# Mutating a minibinder against an Arsenophonus NAD(P)H-binding protein

The target is an NAD(P)H-binding protein from an unclassified Arsenophonus, possibly a single domain of it, and the starting design is a helical minibinder of 92 residues. All structures and binding outcomes here come from computation, not measurement.

Target sequence: MKNTLADISNNSITFNTIGGKSADLTGNLNIIKSAETLNMRRLLLVTSVGCGDSWKYLSSKAKALFGMSIRHKSMVECCLKTSSLDYTILQPGGLLNLPATGNHQRIQLPQIGLVIRQDITIELSNITENKLTYQQTYTVIDPNLSFNMK

Starting design: MDYDKLSIKELEKYFKEGDPKVFAPLIKKIKKMSPDEFFQIIKDNGDFSDNFKEILLYMFYAVTDLKTFKKALKKHPKVFKKQFKNFDKMLN

Backbone model:
Amino acid sequence: MKNTLADISNNSITFNTIGGKSADLTGNLNIIKSAETLNMRRLLLVTSVGCGDSWKYLSSKAKALFGMSIRHKSMVECCLKTSSLDYTILQPGGLLNLPATGNHQRIQLPQIGLVIRQDITIELSNITENKLTYQQTYTVIDPNLSFNMK
Amino acid sequence: MDYDKLSIKELEKYFKEGDPKVFAPLIKKIKKMSPDEFFQIIKDNGDFSDNFKEILLYMFYAVTDLKTFKKALKKHPKVFKKQFKNFDKMLN
Repeated sequence: MKNTLADISNNSITFNTIGGKSADLTGNLNIIKSAETLNMRRLLLVTSVGCGDSWKYLSSKAKALFGMSIRHKSMVECCLKTSSLDYTILQPGGLLNLPATGNHQRIQLPQIGLVIRQDITIELSNITENKLTYQQTYTVIDPNLSFNMK
Repeated sequence: MDYDKLSIKELEKYFKEGDPKVFAPLIKKIKKMSPDEFFQIIKDNGDFSDNFKEILLYMFYAVTDLKTFKKALKKHPKVFKKQFKNFDKMLN
């Protein structure tokens, strides 16, 4: 299981919930509660495709492999959406460990796709102070990347 | 389906089917409850699955300050016996 990453900067918190077990779930909830208590208004949450309304796009194989962790992430998204925070949720597609290209796209409609892990970091920097992204959920994919067969 | 109209017991069915749309209605219902009301629902529904009880406990934790949460668990010591172990580690 991949640990939850949190980064605190002036007035904002960024954390990544890729992967997840019960201990990570408590940690994710503590981040939201702490942000509200400390009045740190901006929270950027990275989850994954398959959360919330995009669950229906997951294959049976993906649901079998990742379903419980994705459901936990969806619960964290809902907690965040019911909070007082200025949140943005990014739901990246399948993550690749390749050099950043910046070819990713932020899309409001759920889609299956791939994206470079470092491009998510770039996108987080792009949106931190962008008020148009407040209270929004986005899929993030790179249209130049495709699934290899098998 | 309007999940806001369903009871917590009715929502367990859709939780077991994997539908993440249950979470927002559940959080809304729990947020409106006192701790005693929340624990009474768990006591009244002994047949809730362990996974569902765990999710409900996390939601209660999320919407409740730490002092109130600890007091409620001490007042109702057997309700979340399996699930409390995870929170005990995190709270200590």

The binder lies across two target helices. From its helix 2, P20 rests on target G52 and W55, F23 on R71, S74, M75 and C78, and I27 on C78, C79 and T82. From helix 4, Y58, M59, Y61 and A62 together cover target L25, T26, L29, N30, K33, M75 and C79. Binder M90, in helix 6, meets target T26.

Every mutation is in the binder, and each mutant is compared with the parent sequence, meaning the best design so far.

1. F87L/M90I changes two helix 6 residues: F87 grazes target T26, and M90 packs against it. Predicted binding is essentially unchanged, so the parent stays. L87 and I90 reproduce the old contacts, suggesting that this spot accepts hydrophobic side chains of several shapes.

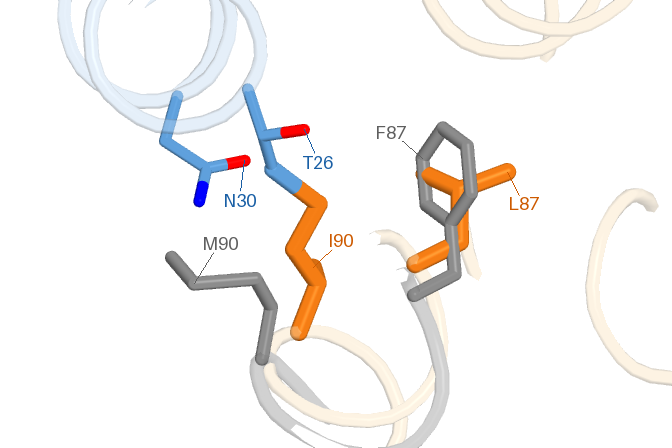
F87L/M90I beside target T26 and N30, with old side chains in gray, new ones in orange and target residues in blue. Only one of the repeated predictions is pictured each time, with dashes for its possible hydrogen bonds; the discussion ignores those that don't recur across predictions.

2. G18H/I27Q replaces a loop glycine lying near target W55 and R71, and the isoleucine that covers target C78, C79 and T82. The mutant scores far below the parent. No reliable binding pose emerges. A polar amide may suit the cysteine patch poorly, though histidine could also disturb the loop.

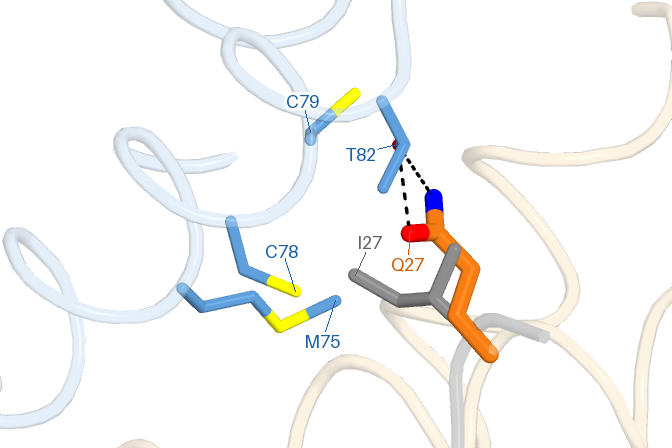
I27Q with target M75, C78, C79 and T82.

3. In P20F/A62K, the proline on target G52 and W55 changes along with the alanine on target L29 and C79. The calculation strongly disfavors the pair and cannot place the binder with confidence. Both new residues are larger, and lysine brings charge to a nonpolar patch, so either could spoil the fit.

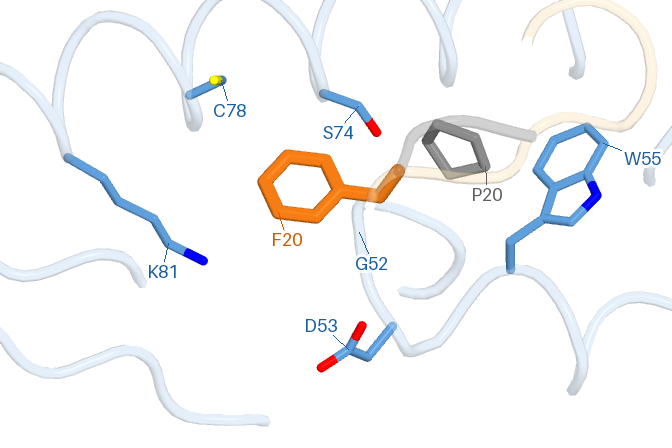
P20F with target G52, D53, W55, S74, C78 and K81.

4. E54W/F87I alters the glutamate hydrogen-bonded to target S22 and the phenylalanine at the edge of target T26. The mutant scores about level with the parent and is not kept. Neither new residue holds a steady contact, while binder Y58 gains a hydrogen bond to target T26. The S22 bond seems dispensable, or its loss is offset.

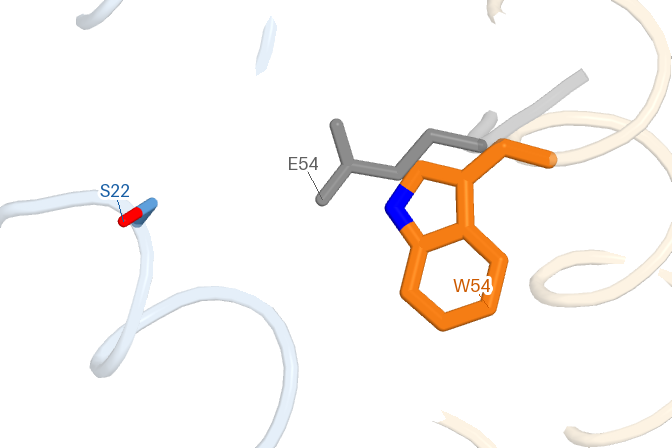
E54W beside target S22.

5. A24Q/I27E acts on helix 2, where A24 brushes target C78 and I27 sits on target C78, C79 and T82. Predicted binding is sharply reduced, and the pose becomes uncertain. Burying a carboxylate against cysteines is probably costly, which would echo mutant 2, but neither mutant isolates position 27.

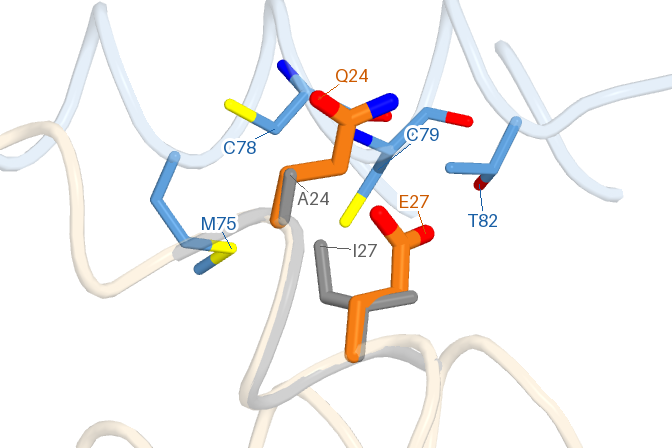
I27E/A24Q laid onto the parent's pose, with target M75, C78, C79 and T82.

6. K31L/N86S exchanges a lysine that hydrogen-bonds to the backbone of target T82 and an asparagine that only skims target S22. This mutant is inferior by the score and has no dependable pose. Leucine's side chain cannot donate the lysine's hydrogen bond, a possible cause, although N86S may contribute.

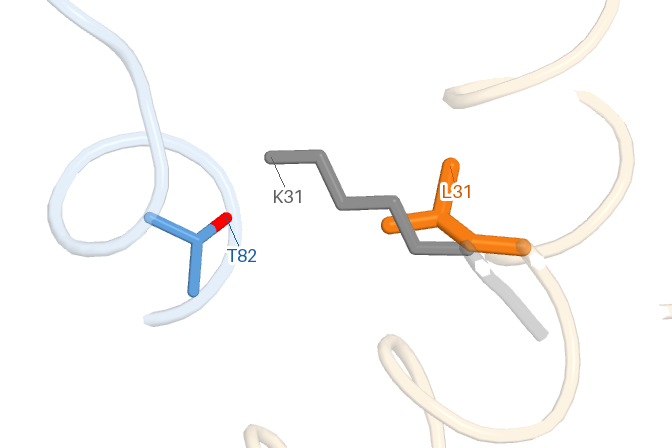
K31L beside target T82.

7. I55M/Y61I changes helix 4. I55 lightly contacts target L25 and H72, while Y61 packs on target L29, N30 and K33, hydrogen-bonding to N30 and, through backbone, to K33. The score falls far below the parent's, with no trustworthy pose. Isoleucine has neither tyrosine's broad ring nor its hydroxyl, making Y61I the likelier cause.

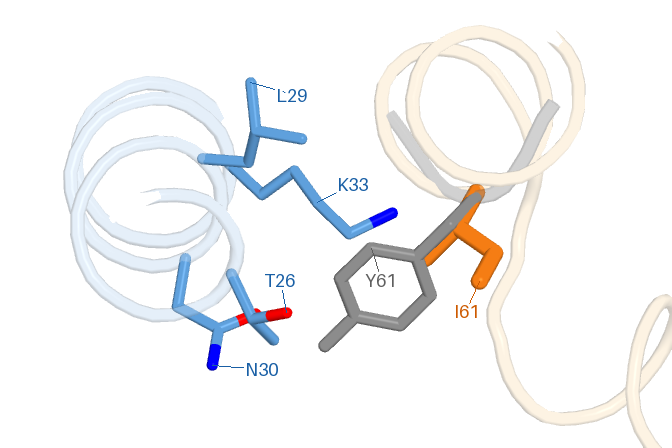
Y61I laid onto the parent's pose, with target T26, L29, N30 and K33.

8. M59L/T64D swaps the methionine resting on target M75 and the loop threonine that forms a backbone hydrogen bond with target K33. The calculation disfavors it, and the binder's placement is unclear. Branched leucine may fit less well than flexible methionine, or aspartate may unsettle the loop.

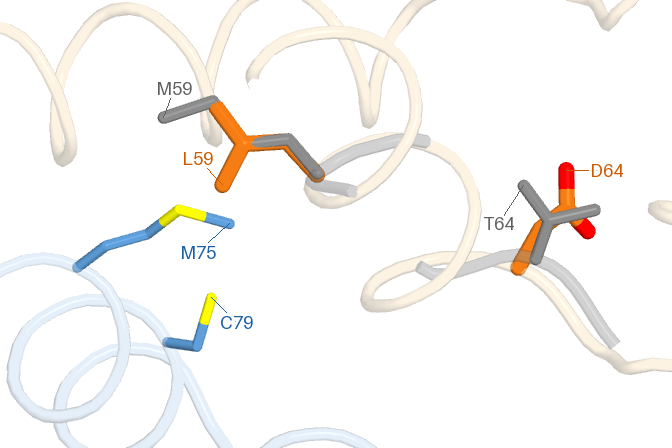
M59L/T64D with target M75 and C79.

9. N51D puts a negative charge on a helix 4 position that has no steady target contact. Predicted binding is improved, and this mutant becomes the parent sequence. D51 and binder I55 now pack on target M68, while I27 loses its packing on target T82 and Y61 its packing on target K33. No salt bridge appears, so a small shift in seating may explain the gain better than charge pairing does.

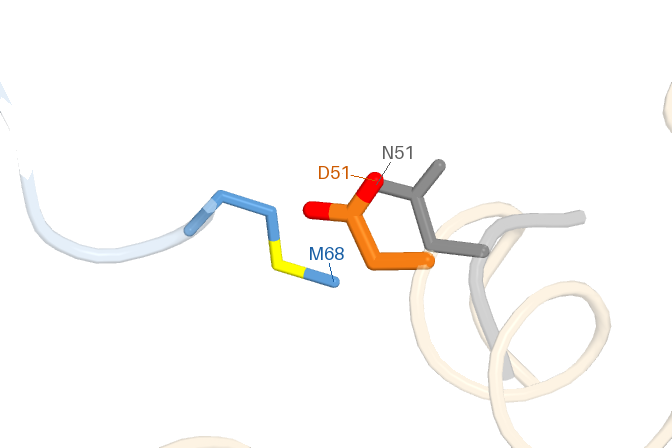
N51D beside target M68.

10. T64I makes the loop residue bonded to target K33 more hydrophobic. The score hardly moves, and the parent is retained. I64 keeps the backbone hydrogen bond, which evidently does not need threonine's hydroxyl.

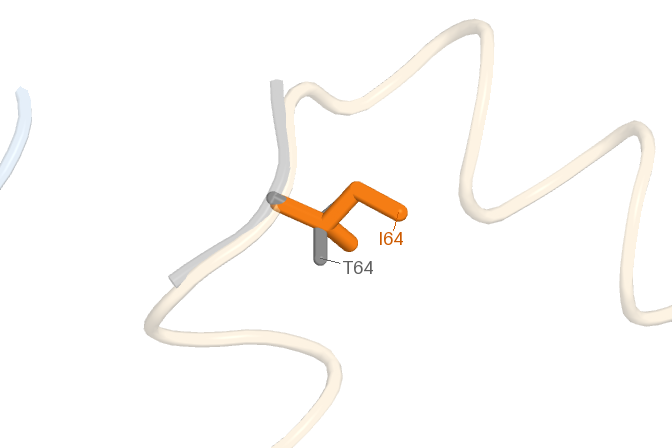
T64I, with no target residue near enough to be drawn.

11. Y61V/A62P replaces neighbors that both pack on target L29, with Y61 also contacting target N30 and K33. By the score the mutant is greatly inferior, and no convincing pose is found. Valine gives up the ring and hydroxyl, and proline tends to break a helix, so either could be responsible.

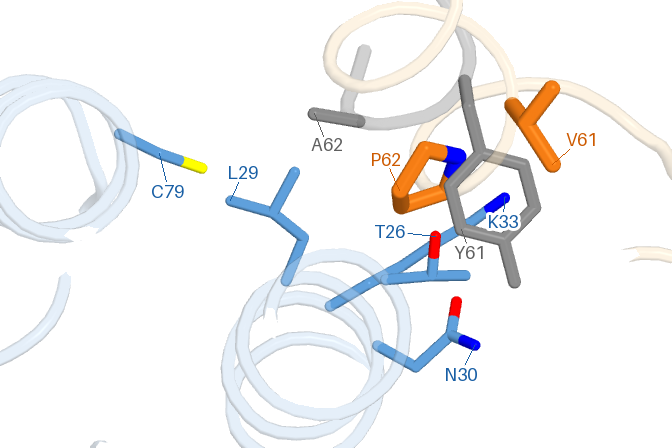
Y61V/A62P with target T26, L29, N30 and K33.

12. Y61R changes only the tyrosine that packs on target L29 and N30 and hydrogen-bonds to N30 and K33. It scores below the parent. R61 still reaches L29, but loses the N30 contacts and brings positive charge close to target K33. Binder D51 and I55 also leave target M68, despite new contacts elsewhere. Repulsion may add to the cost, but losing tyrosine's fit is the explanation shared with mutants 7 and 11.

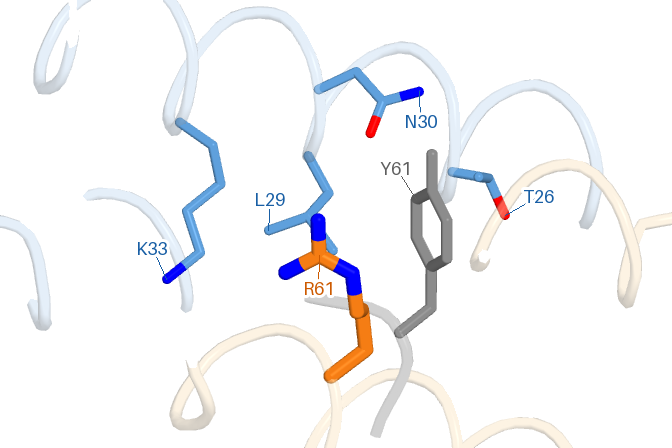
Y61R with target T26, L29, N30 and K33.

13. I27G/F87M replaces the isoleucine on target C78 and C79 and the phenylalanine that, in this parent, packs on target T26. Predicted binding drops steeply. Neither new residue holds a steady contact, and the packing on target M68 disappears. Since position 87 has tolerated other changes, glycine is the likelier cause: it leaves the cysteines uncovered and may weaken helix 2.

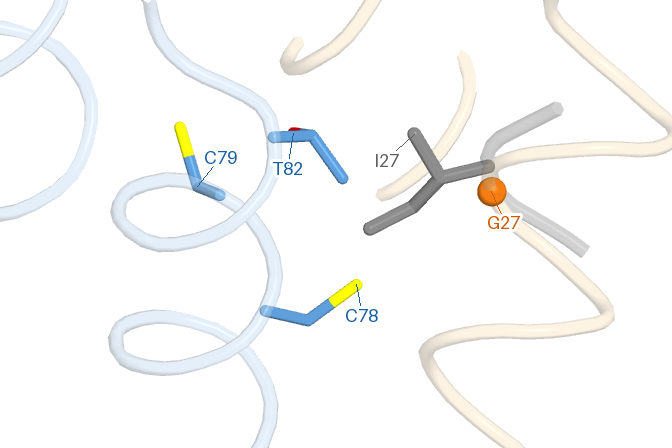
I27G with target C78, C79 and T82.

14. T64I/F87Y alters the residue bonded through backbone to target K33 and the ring against target T26. The calculation has no clear preference, so the parent stands. I64 preserves the bond and Y87 makes no lasting contact, again suggesting that packing from position 87 matters little.

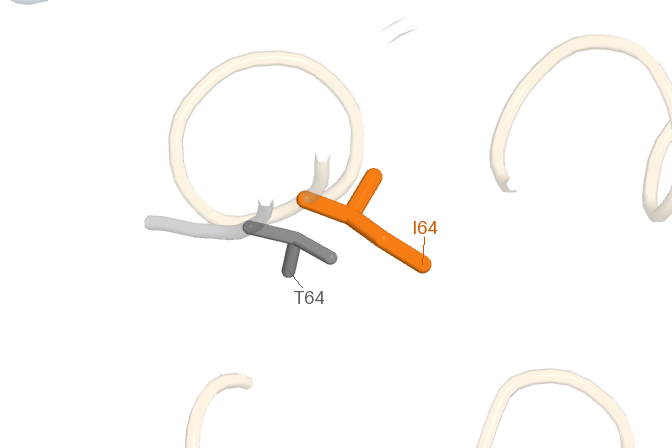
T64I, with no target residue within drawing range.

15. K16F/M90Q changes a helix 1 lysine that just reaches target R71 and the methionine on target T26. The calculation favors this mutant, which becomes the new parent. F16 forms a backbone hydrogen bond with R71, and binder F15 gains packing on that arginine. Q90 still packs on T26 but adds hydrogen bonds to it and to the backbone of target S22 and A23. Binder I55 moves from target M68 to M75. Removing a positive charge near R71 and supplying an amide near T26 could each help.

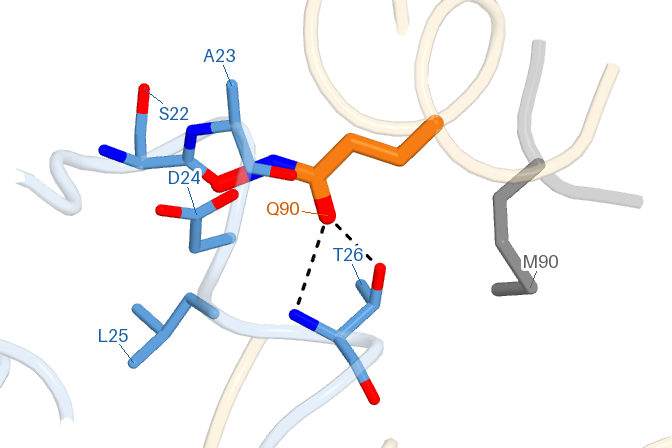
M90Q with target S22, A23, D24, L25 and T26.

16. F23D/N86Q replaces the ring lying on target R71, S74, M75 and C78, plus the asparagine skimming target S22. The mutant is far inferior by the score. D23 forms a salt bridge with R71 and still meets C78, but the remaining packing is gone, as are the backbone bonds from binder F15 and F16 to R71. Q86 has no steady contact. A charge pair apparently cannot repay the loss of a well-packed ring.

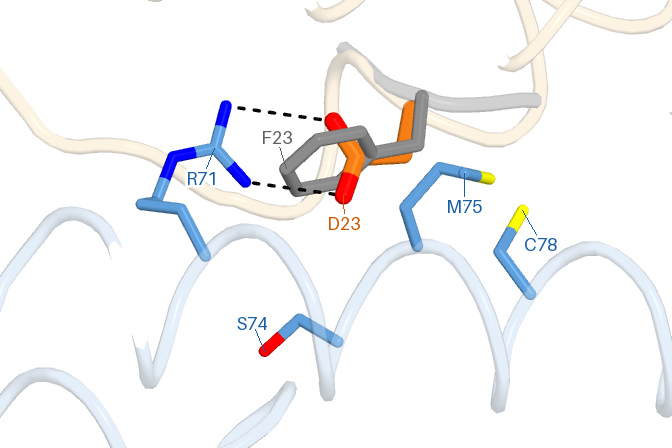
F23D with target R71, S74, M75 and C78.

17. I27L/N86K changes the isoleucine, which by now packs only on target C78, and the asparagine at the fringe of target S22. The mutant scores above the parent and takes its place. L27 covers both C78 and C79, while K86 remains marginal. Binder E54 and Y58 gain packing on target H72, and Y58 leaves target M75. Leucine's shape plausibly suits the cysteines better, though a contribution from K86 cannot be excluded.

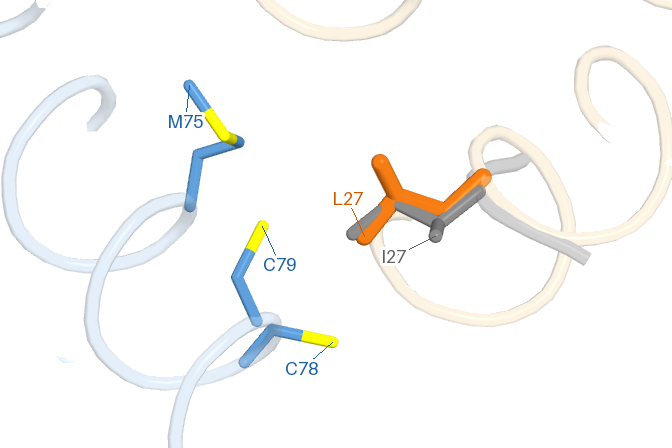
I27L with target M75, C78 and C79.

18. F16Y/T64Y places tyrosines at position 16, which now packs on target M68 and bonds through backbone to target R71, and at position 64, bonded to target K33. Predicted binding is reduced, so the parent is kept. Both backbone bonds survive, but Y16 no longer packs on M68, binder L27 loses target C78, and binder Y58 trades target H72 for L29. The added hydroxyl at 16 or the bulk at 64 may shift the binder.

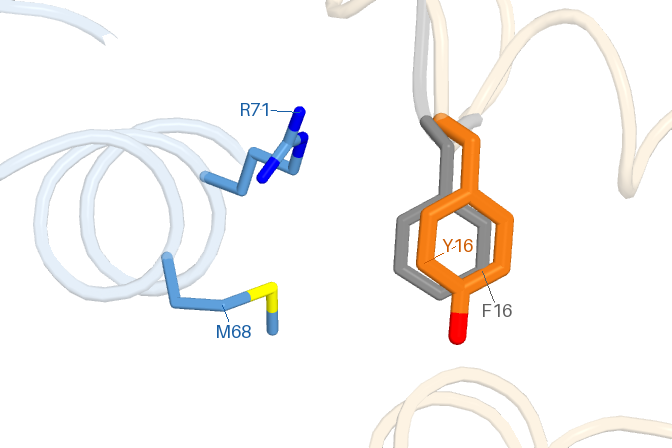
F16Y with target M68 and R71.

The best design overall is mutant 17, carrying K16F/I27L/N51D/N86K/M90Q. It scores far above the starting design, and its interface is modelled with confidence.

Final design: MDYDKLSIKELEKYFFEGDPKVFAPLLKKIKKMSPDEFFQIIKDNGDFSDDFKEILLYMFYAVTDLKTFKKALKKHPKVFKKQFKKFDKQLN

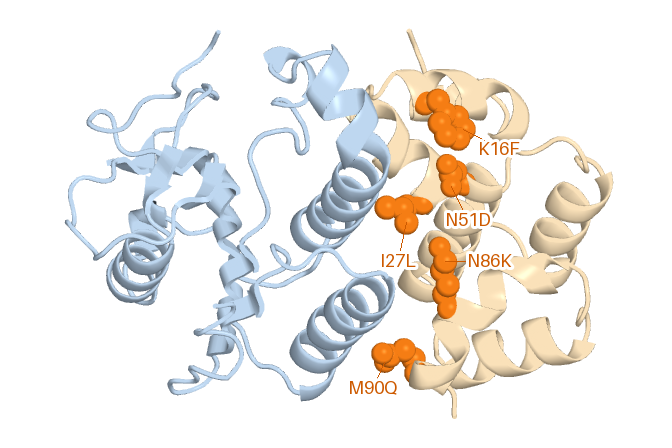
The final complex, with the target in pale blue, the binder in pale orange and side chains that differ from the start as orange spheres.

Against this target, the predictions favor nonpolar cover for the helix running from M68 to C79. Binder F23 supplies a ring over target R71, S74, M75 and C78, L27 covers the cysteines, and I55 and M59 meet target M75. Binder F15 and F16 pack on target M68 and form backbone bonds with R71, and aspartate is preferred to asparagine at binder position 51, also beside M68.

On the other target helix, the predictions favor aromatic packing combined with hydrogen bonds. Binder Y58 lies on target L25 and T26, Y61 packs on L29 and bonds to N30, the small A62 fits beside L29, and Q90 bonds to T26. Binder positions 54 and 87 appear more forgiving, and position 64 accepts threonine or isoleucine.

The calculations argue against replacing Y61, particularly with a positive charge beside target K33. With less certainty, because the mutations came in pairs, they also discourage aspartate at binder position 23, polar residues or glycine at 27, and lysine or proline at 62.